User: The target is Carrier domain-containing protein, with this sequence: MSQEINKHVARAIVELAIFLEFSGDDALNPDAAMQGLEQLASTLQIMDLESKSSLCSQFKSIAIEYSDEQAEFVESLGEALGLIEE

The starting binder is a nanobody, numbered sequentially along its chain: QVQLQESGGGLVQPGGSLRLSCAASGFNFRHHVMSWVRQAPGEGREWVSAIGLFRDSGYYADSVKGRFTIARDNVKNTLYLLMDSLKSDDTAVYYCARAGAVTLEMSGLAIWGQGTQVTVSS

Here is the predicted structure of the unmutated complex.
């Protein structure tokens, strides 16, 4: 329980990641977008395994609120951020 | 098993063109940043290009901008590098690589192919 990620924090991460990945190139420079995602991934990777698992599970739950490419991106966000062990 | 297999290398004249392919298997190809890295004889590895996830942007080292184009086919699970206006300095073994997490940096590449030789010579 103490290692479960707050659902509002998980949603904030999802919303930021969507902004970084799906903003048009005119609104957000592609290099800057990638740097933002890299920073997010680096910080989240410091978490322990239980926290990473909790966050990835919440990403999948939140994904059902989206459609098309955004749903796919959110559902797989744990992979993109390097939070899932190979 | 996670595998990357490059192909399409060969001998080509300066000014020529070549298309490299990288067949990916054993993972969800669509969900990962993919990169090309090259290594010239006697040199260290040099990052060449990467392609993102859903933001359909190609990223390129300054040495290849305007000459190389990265592309991915998510149906065939294949990464491509289209090389135009080739120069002798492009001679290298070219590797396909998968990032562990989103990154444009070579240090974050976790899975590597075996490489394909590109030789640009008269």
């Amino acid at each position: 329980m103490s290692q479960e990620i707050n659902k509002h924090v998980a949603r904030a991460i999802v919303e930021l990641a969507i902004f970084l990945e799906f903003s048009g190139d005119d609104a957000l420079n592609p290099d800057a977008a990638m740097q933002g995602l890299e920073q997010l991934a680096s910080t989240l990777q410091i978490m322990d395994l239980e926290s990473k698992s909790s966050l990835c599970s919440q990403f999948k739950s939140i994904a059902i609120e989206y459609s098309d490419e955004q749903a796919e991106f959110v559902e797989s966000l744990g992979e993109a951020l390097g939070l899932i062990e190979e | 098993q996670v595998q990357l297999q490059e192909s399409g290398g060969g001998l080509v004249q300066p000014g020529g063109s070549l298309r490299l392919s990288c067949a990916a298997s054993g993972f969800n190809f669509r969900h990962h940043v993919m990169s090309w890295v090259r290594q010239a004889p006697g040199e260290g590895r040099e990052w060449v290009s990467a392609i993102g996830l859903f933001r359909d942007s190609g990223y390129y080292a300054d040495s290849v901008k305007g000459r190389f184009t990265i592309a991915r086919d998510n149906v065939k699970n294949t990464l491509y590098l289209l090389m135009d206006s080739l120069k002798s300095d492009d001679t290298a073994v070219y590797y396909c690589a998968r990032a562990g997490a989103v990154t444009l940096e070579m240090s974050g590449l976790a899975i590597w192919g075996q490489g394909t030789q590109v030789t640009v010579s008269s």

Reply: All structures and binding effects here are model predictions, so experiments might show something different.

User: What does L53Y do? In the binder's CDR2, L53 rests against target F73.

Reply: Predicted affinity decreases sharply, so L53 stays. The variant cannot be placed reliably on the target, leaving its contacts unknown. Tyrosine may be too bulky or too polar for the space leucine fills.

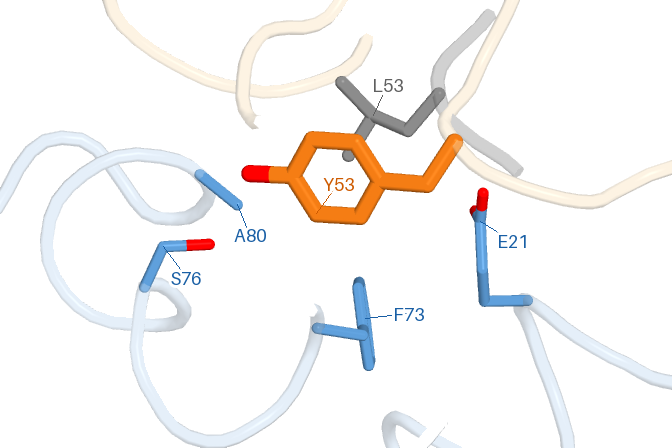
L53Y near target E21, F73, S76 and A80, with the old side chain gray, the new one orange and target residues blue. Dashes in these pictures mark polar contacts in a single prediction; the text counts only contacts that most of the models share.

User: What about F54R+R55F+L104K? In CDR2, F54 lies against target E21, F22, E69, E72 and F73, while R55 forms a salt bridge with target D25 and hydrogen bonds to the target backbone at L20 and S23. In CDR3, L104 touches target M34.

Reply: This is predicted to impair binding severely, and no dependable pose emerges. Charging two hydrophobic positions and removing a salt bridge could each be costly, but their effects cannot be separated.

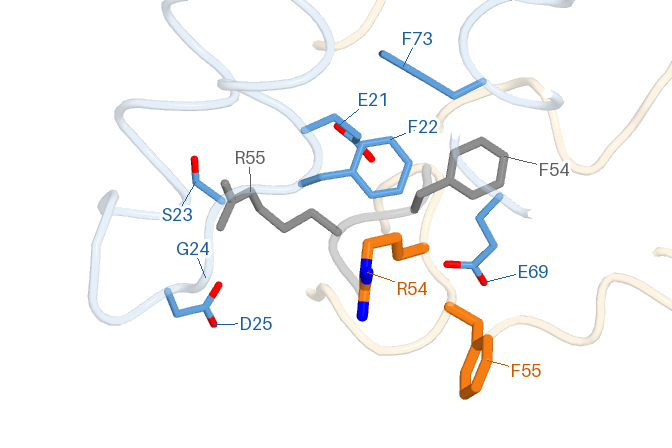
F54R and R55F overlaid on the earlier pose, near target E21, F22, D25 and F73.

User: And F54L+R55Q+Y59E? Besides those two CDR2 positions, it changes Y59, which contacts target P30, D31 and M34.

Reply: There is a large decrease in predicted affinity, again without a trustworthy pose. Two aromatic rings are gone, and glutamate might be repelled by target D31. The starting nanobody remains the best design so far.

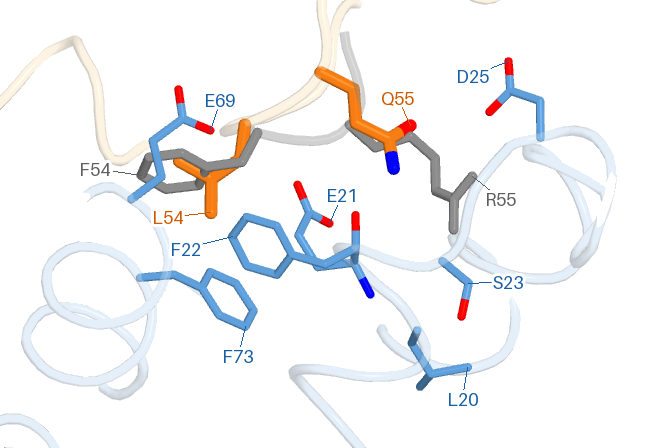
F54L and R55Q overlaid on the earlier pose, near target E21, F22, D25 and F73.

User: How does H31Y+A99P+S107D fare? H31 in CDR1 hydrogen bonds to target E72 and E79, whereas A99 and S107 in CDR3 make no lasting contact.

Reply: It is predicted to impair binding greatly and is dropped. Its placement is uncertain, but tyrosine may not reproduce histidine's hydrogen bonds, or proline may distort CDR3.

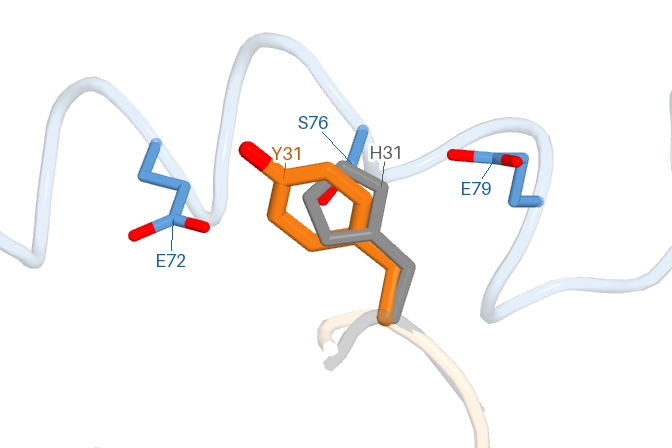
H31Y overlaid on the earlier pose, beside target E72, S76 and E79.

User: What happens with R55Q+S57T in CDR2? R55 pairs with target D25, and S57 only grazes target D25 and P30.

Reply: Predicted affinity is essentially unchanged, and the variant is not adopted. Q55 loses the salt bridge but keeps a backbone hydrogen bond to target E21 and touches target F22. Binder T57 settles against target P30, and binder L53 reaches target A80. These gains may offset the lost arginine contacts.

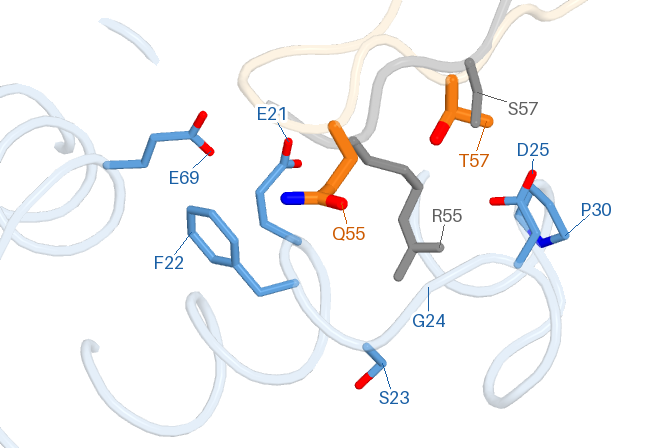
R55Q and S57T with target E21, F22, D25 and P30.

User: And R55Q+D56G? Unlike R55, its CDR2 neighbour D56 has no persistent target partner.

Reply: Predicted affinity decreases, so the pair is set aside. Q55 again bonds to target E21 and touches target F22, while binder R30 gains a salt bridge to target E72. Perhaps glycine loosens the loop in this setting, though the contacts give no clear cause.

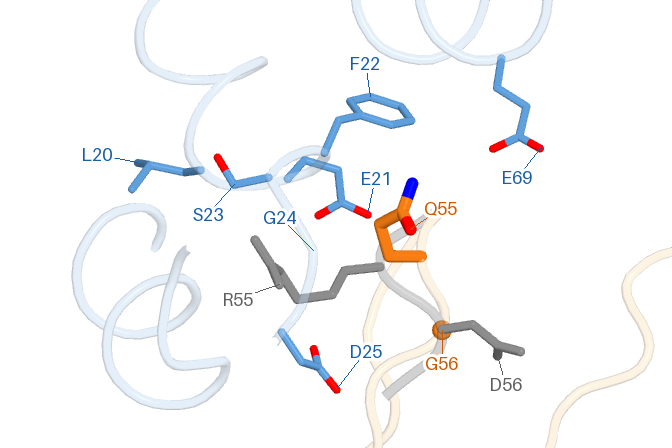
R55Q and D56G near target E21, F22, S23 and D25.

User: What about F29L+R55Q+S107D? Of the old residues, only R55 steadily engages the target; F29 in CDR1 and S107 in CDR3 do not.

Reply: Predicted affinity increases, making this the best design so far. Q55 hydrogen bonds with target E21, while L29 and D107 make no regular contact. Elsewhere, binder H32, V33 and L53 now meet target E79, M34 and A80, respectively. The loops may seat more closely, but no single change can take the credit.

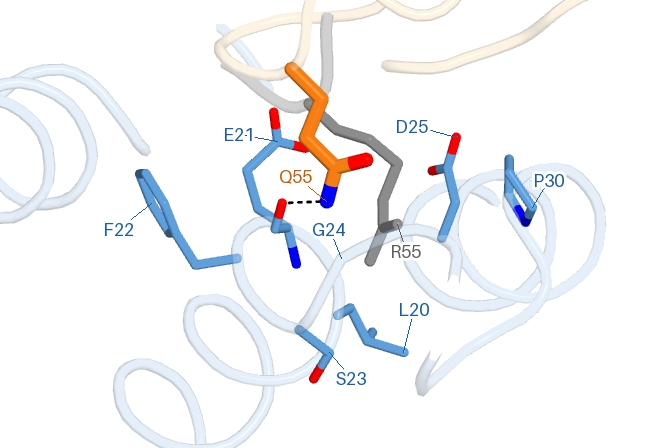
R55Q among target E21, F22, D25 and P30.

User: On that design, what does E105R do? E105 in CDR3 just brushes target E38.

Reply: It is predicted to improve binding and is carried forward. R105 also makes only glancing contact with target E38, so the likely reason is longer-range electrostatics: a positive charge replaces a negative one beside an acidic surface.

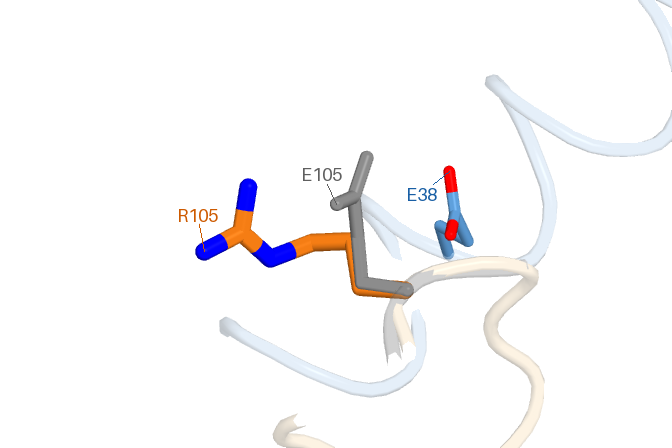
E105R beside target E38.

User: How about adding N28T+D56G? N28 in CDR1 lightly touches target E72, and D56 has no regular partner.

Reply: Predicted affinity increases, and both changes join the best design so far. The contacts stay much the same and do not explain the gain. D56G also appears in an unfavorable pair, so either its effect depends on the surrounding sequence or N28T outweighs it.

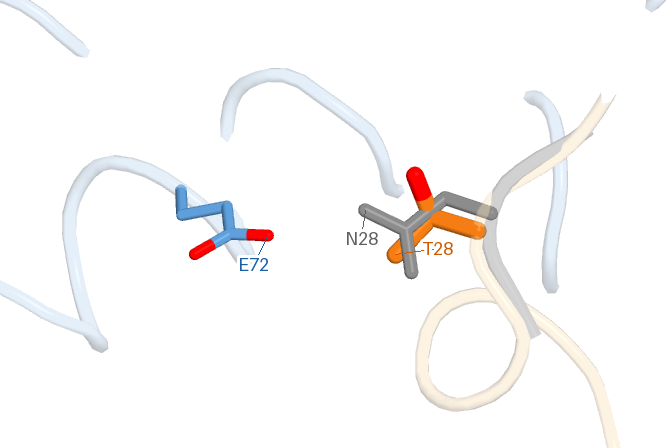
N28T beside target E72.

User: What does R30N+Q55N+V102I do? R30 in CDR1 forms salt bridges with target E69 and E72, Q55 touches target E21 and F22, and V102 in CDR3 sits against target L37, E38 and A80.

Reply: The combination is predicted to impair binding and is not kept. N30 loses both bridges, whereas N55 still bonds to target E21 and I102 retains valine's contacts. Binder H31 also loses its hydrogen bond to target E79, and binder V33 and L53 lose packing. The missing charge is a plausible cause, though not isolated here.

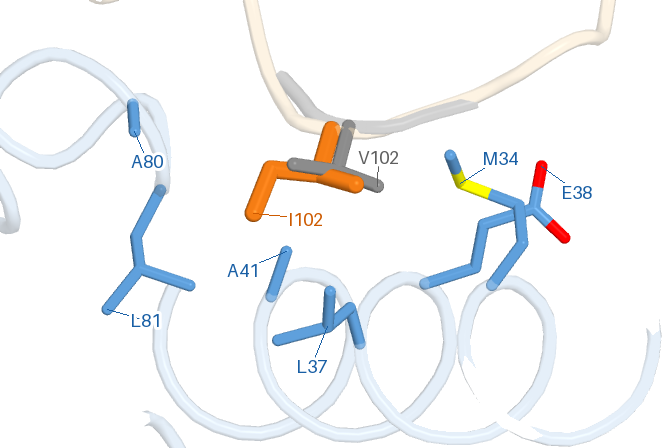
V102I among target M34, L37, E38 and A80.

User: And R30K+Y59R? R30 pairs with those two glutamates, while Y59 lies along target P30, D31 and M34 and hydrogen bonds to the P30 backbone.

Reply: Predicted affinity decreases, so neither is retained. K30 keeps both salt bridges and R59 adds one to target D31, but the packing against target P30 disappears, as does binder L104's backbone hydrogen bond to target E38. An extra charge pair may not repay the loss of the ring's fit.

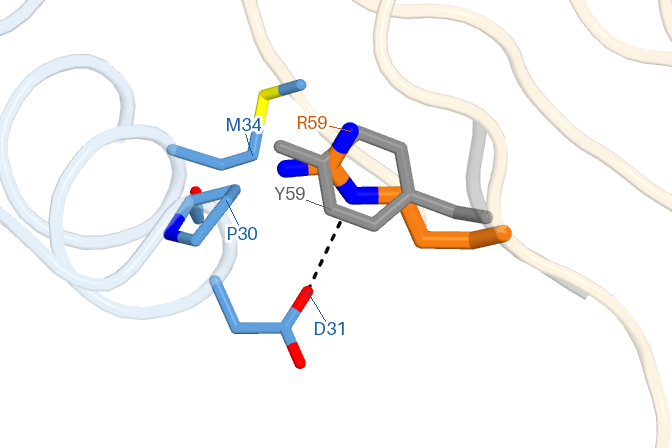
Y59R with target P30, D31 and M34.

User: What about T28N+R30G+Q55R? T28 skims target E72, R30 bridges to target E69 and E72, and Q55 contacts target E21 and F22.

Reply: Predicted affinity decreases steeply, and the best design so far stands. R55 regains its salt bridge to target D25 and its bonds to the target backbone, but G30 has no stable contact. Those recovered interactions apparently cannot make up for what is lost.

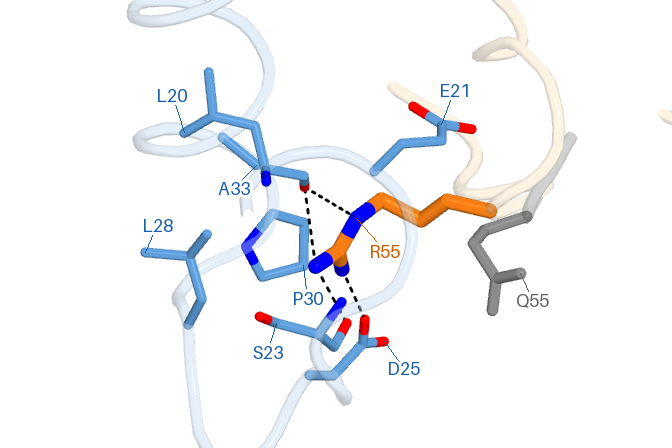
Q55R near target L20, E21, S23 and D25.

User: How does F54W fare? F54 is surrounded by target E21, F22, E69, E72 and F73.

Reply: It is predicted to impair binding severely, so F54 stays. W54 gains a hydrogen bond to target E69 but loses contact with target F73, and binder R30 loses its bridge to E69. The larger ring probably fits poorly and disturbs the neighbouring charge pair.

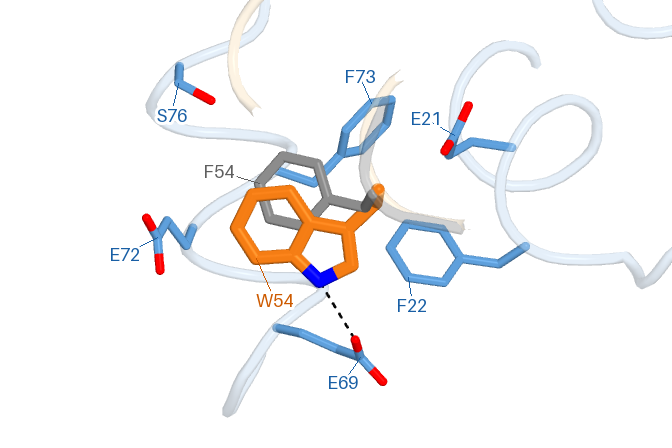
F54W among target E21, F22, E69, E72 and F73.

User: And L104W? L104 leans on target M34, and its backbone hydrogen bonds to target E38.

Reply: Predicted affinity decreases, and leucine is kept. W104 touches target D31 as well as M34, and binder V102 also reaches M34, so the contacts do not explain the decline. Accommodating a bulky ring beside an aspartate may carry a cost.

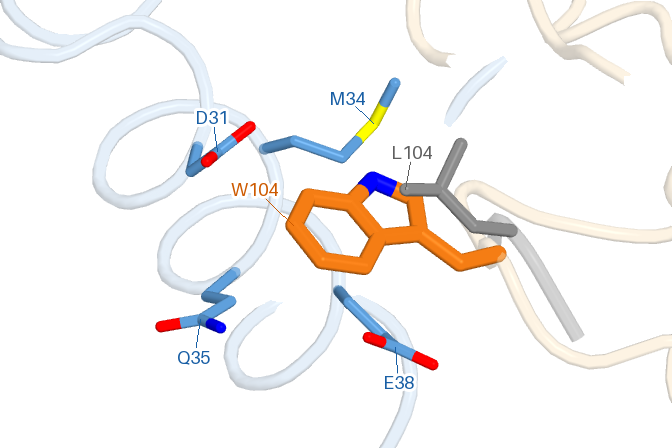
L104W near target D31, M34, Q35 and E38.

User: What does R30G do alone, given R30's salt bridges to target E69 and E72?

Reply: It is predicted to impair binding and is dropped. G30 makes neither bridge, which probably accounts for the loss. The decrease is smaller than with T28N+R30G+Q55R, suggesting that those two reversions together add a further cost.

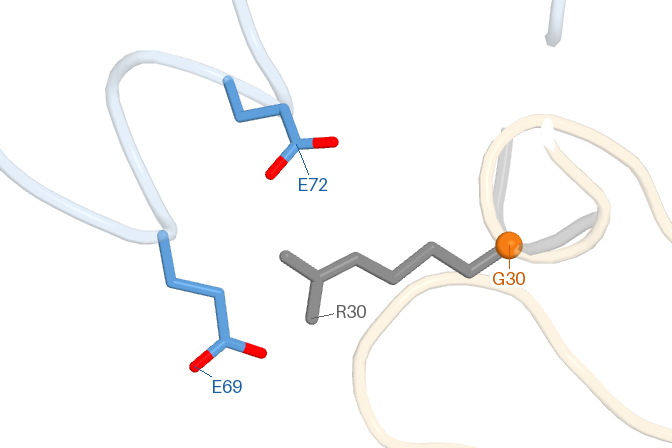
R30G with target E69 and E72.

User: And S57T alone? S57 has only faint contact with target D25 and P30.

Reply: Predicted affinity holds about level, and serine stays. T57 rests on target P30, while binder Y59 loses contact with target D31, so one small contact may simply replace another.

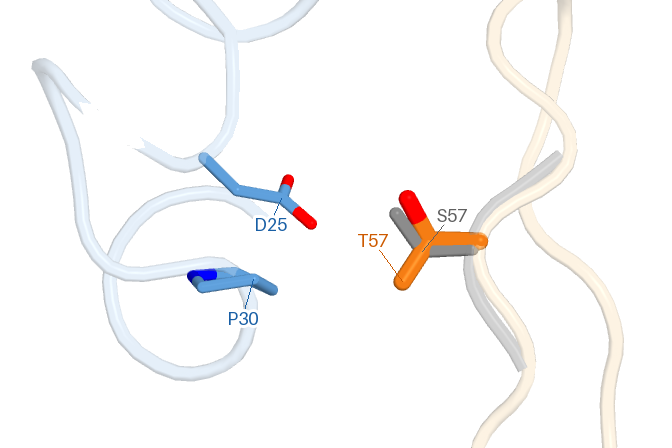
S57T beside target D25 and P30.

User: What about R98T+R105N in CDR3? R98 forms a salt bridge with target E86, and R105 grazes target E38.

Reply: This pair is predicted to impair binding, so both arginines remain. T98 loses the bridge, N105 stays marginal, and binder H32 trades packing for a hydrogen bond with target E79. Removing two positive charges likely reduces attraction to the acidic target, though their shares are unknown.

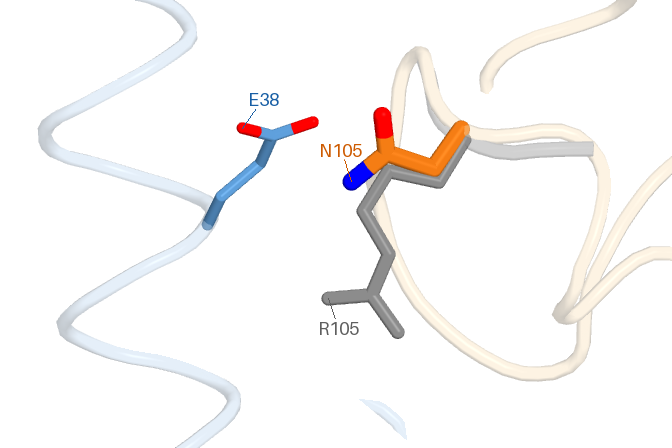
R105N beside target E38.

User: How does L53G+R98K do? L53 now contacts target A80, and R98 pairs with target E86.

Reply: Predicted affinity decreases greatly, and the variant is discarded. G53 loses target A80 and scarcely reaches target E21, K98 does not maintain the salt bridge, and binder Q55 no longer nestles against E21. Glycine may leave a cavity and lysine may lack arginine's reach; either could dominate.

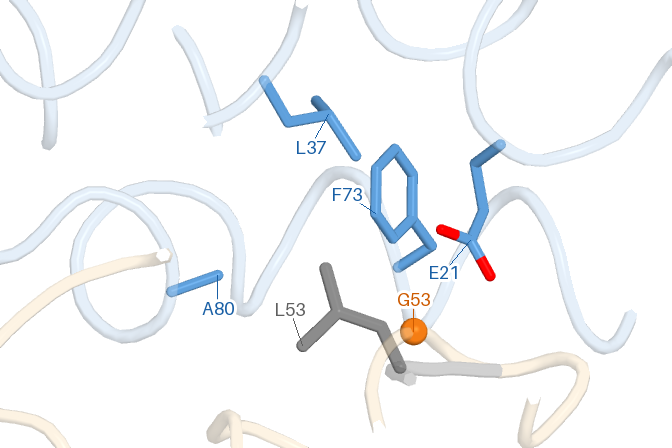
L53G near target E21, L37, F73 and A80.

User: Which design is best overall, and what does this target want from a binder?

Reply: The best carries N28T+F29L+R55Q+D56G+E105R+S107D, with a confidently modelled interface and a large increase in predicted affinity over the start. Its sequence is: QVQLQESGGGLVQPGGSLRLSCAASGFTLRHHVMSWVRQAPGEGREWVSAIGLFQGSGYYADSVKGRFTIARDNVKNTLYLLMDSLKSDDTAVYYCARAGAVTLRMDGLAIWGQGTQVTVSS

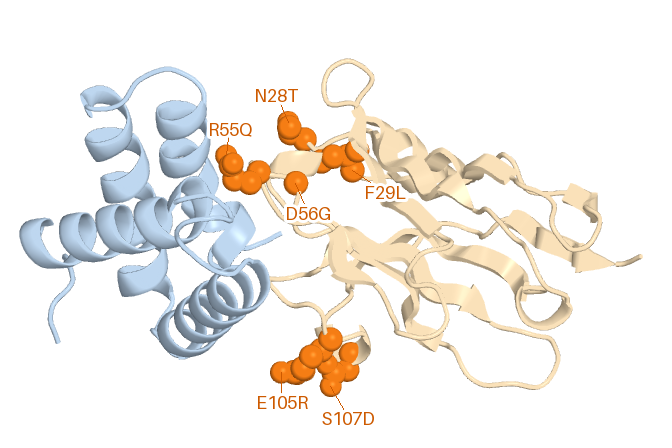
The whole final complex, with the target pale blue, the binder pale orange and side chains that differ from the start as orange spheres.

The predictions favor closely fitted hydrophobic side chains with positive charge around them. In the binder's CDR2, that means leucine at 53 against target A80, phenylalanine at 54 against target F22 and F73, and probably tyrosine at 59 along target P30 and M34. Glutamine suffices at 55, keeping the backbone hydrogen bond to target E21. In CDR3, V102 and L104 cover target L37, A80 and M34, while T103 hydrogen bonds to target E38.

For the target's acidic residues, the predictions favor binder R30 facing E69 and E72, binder H31 bonding to E72 and E79, binder R98 pairing with E86, and binder R105 near E38.

They disfavor larger rings at binder positions 53, 54 and 104, loss of the charge at 30, and combinations that replace R98. Extra contacts alone do not ensure higher predicted affinity: the gains here come from variants that preserve the hydrophobic core of the interface and adjust the residues around it.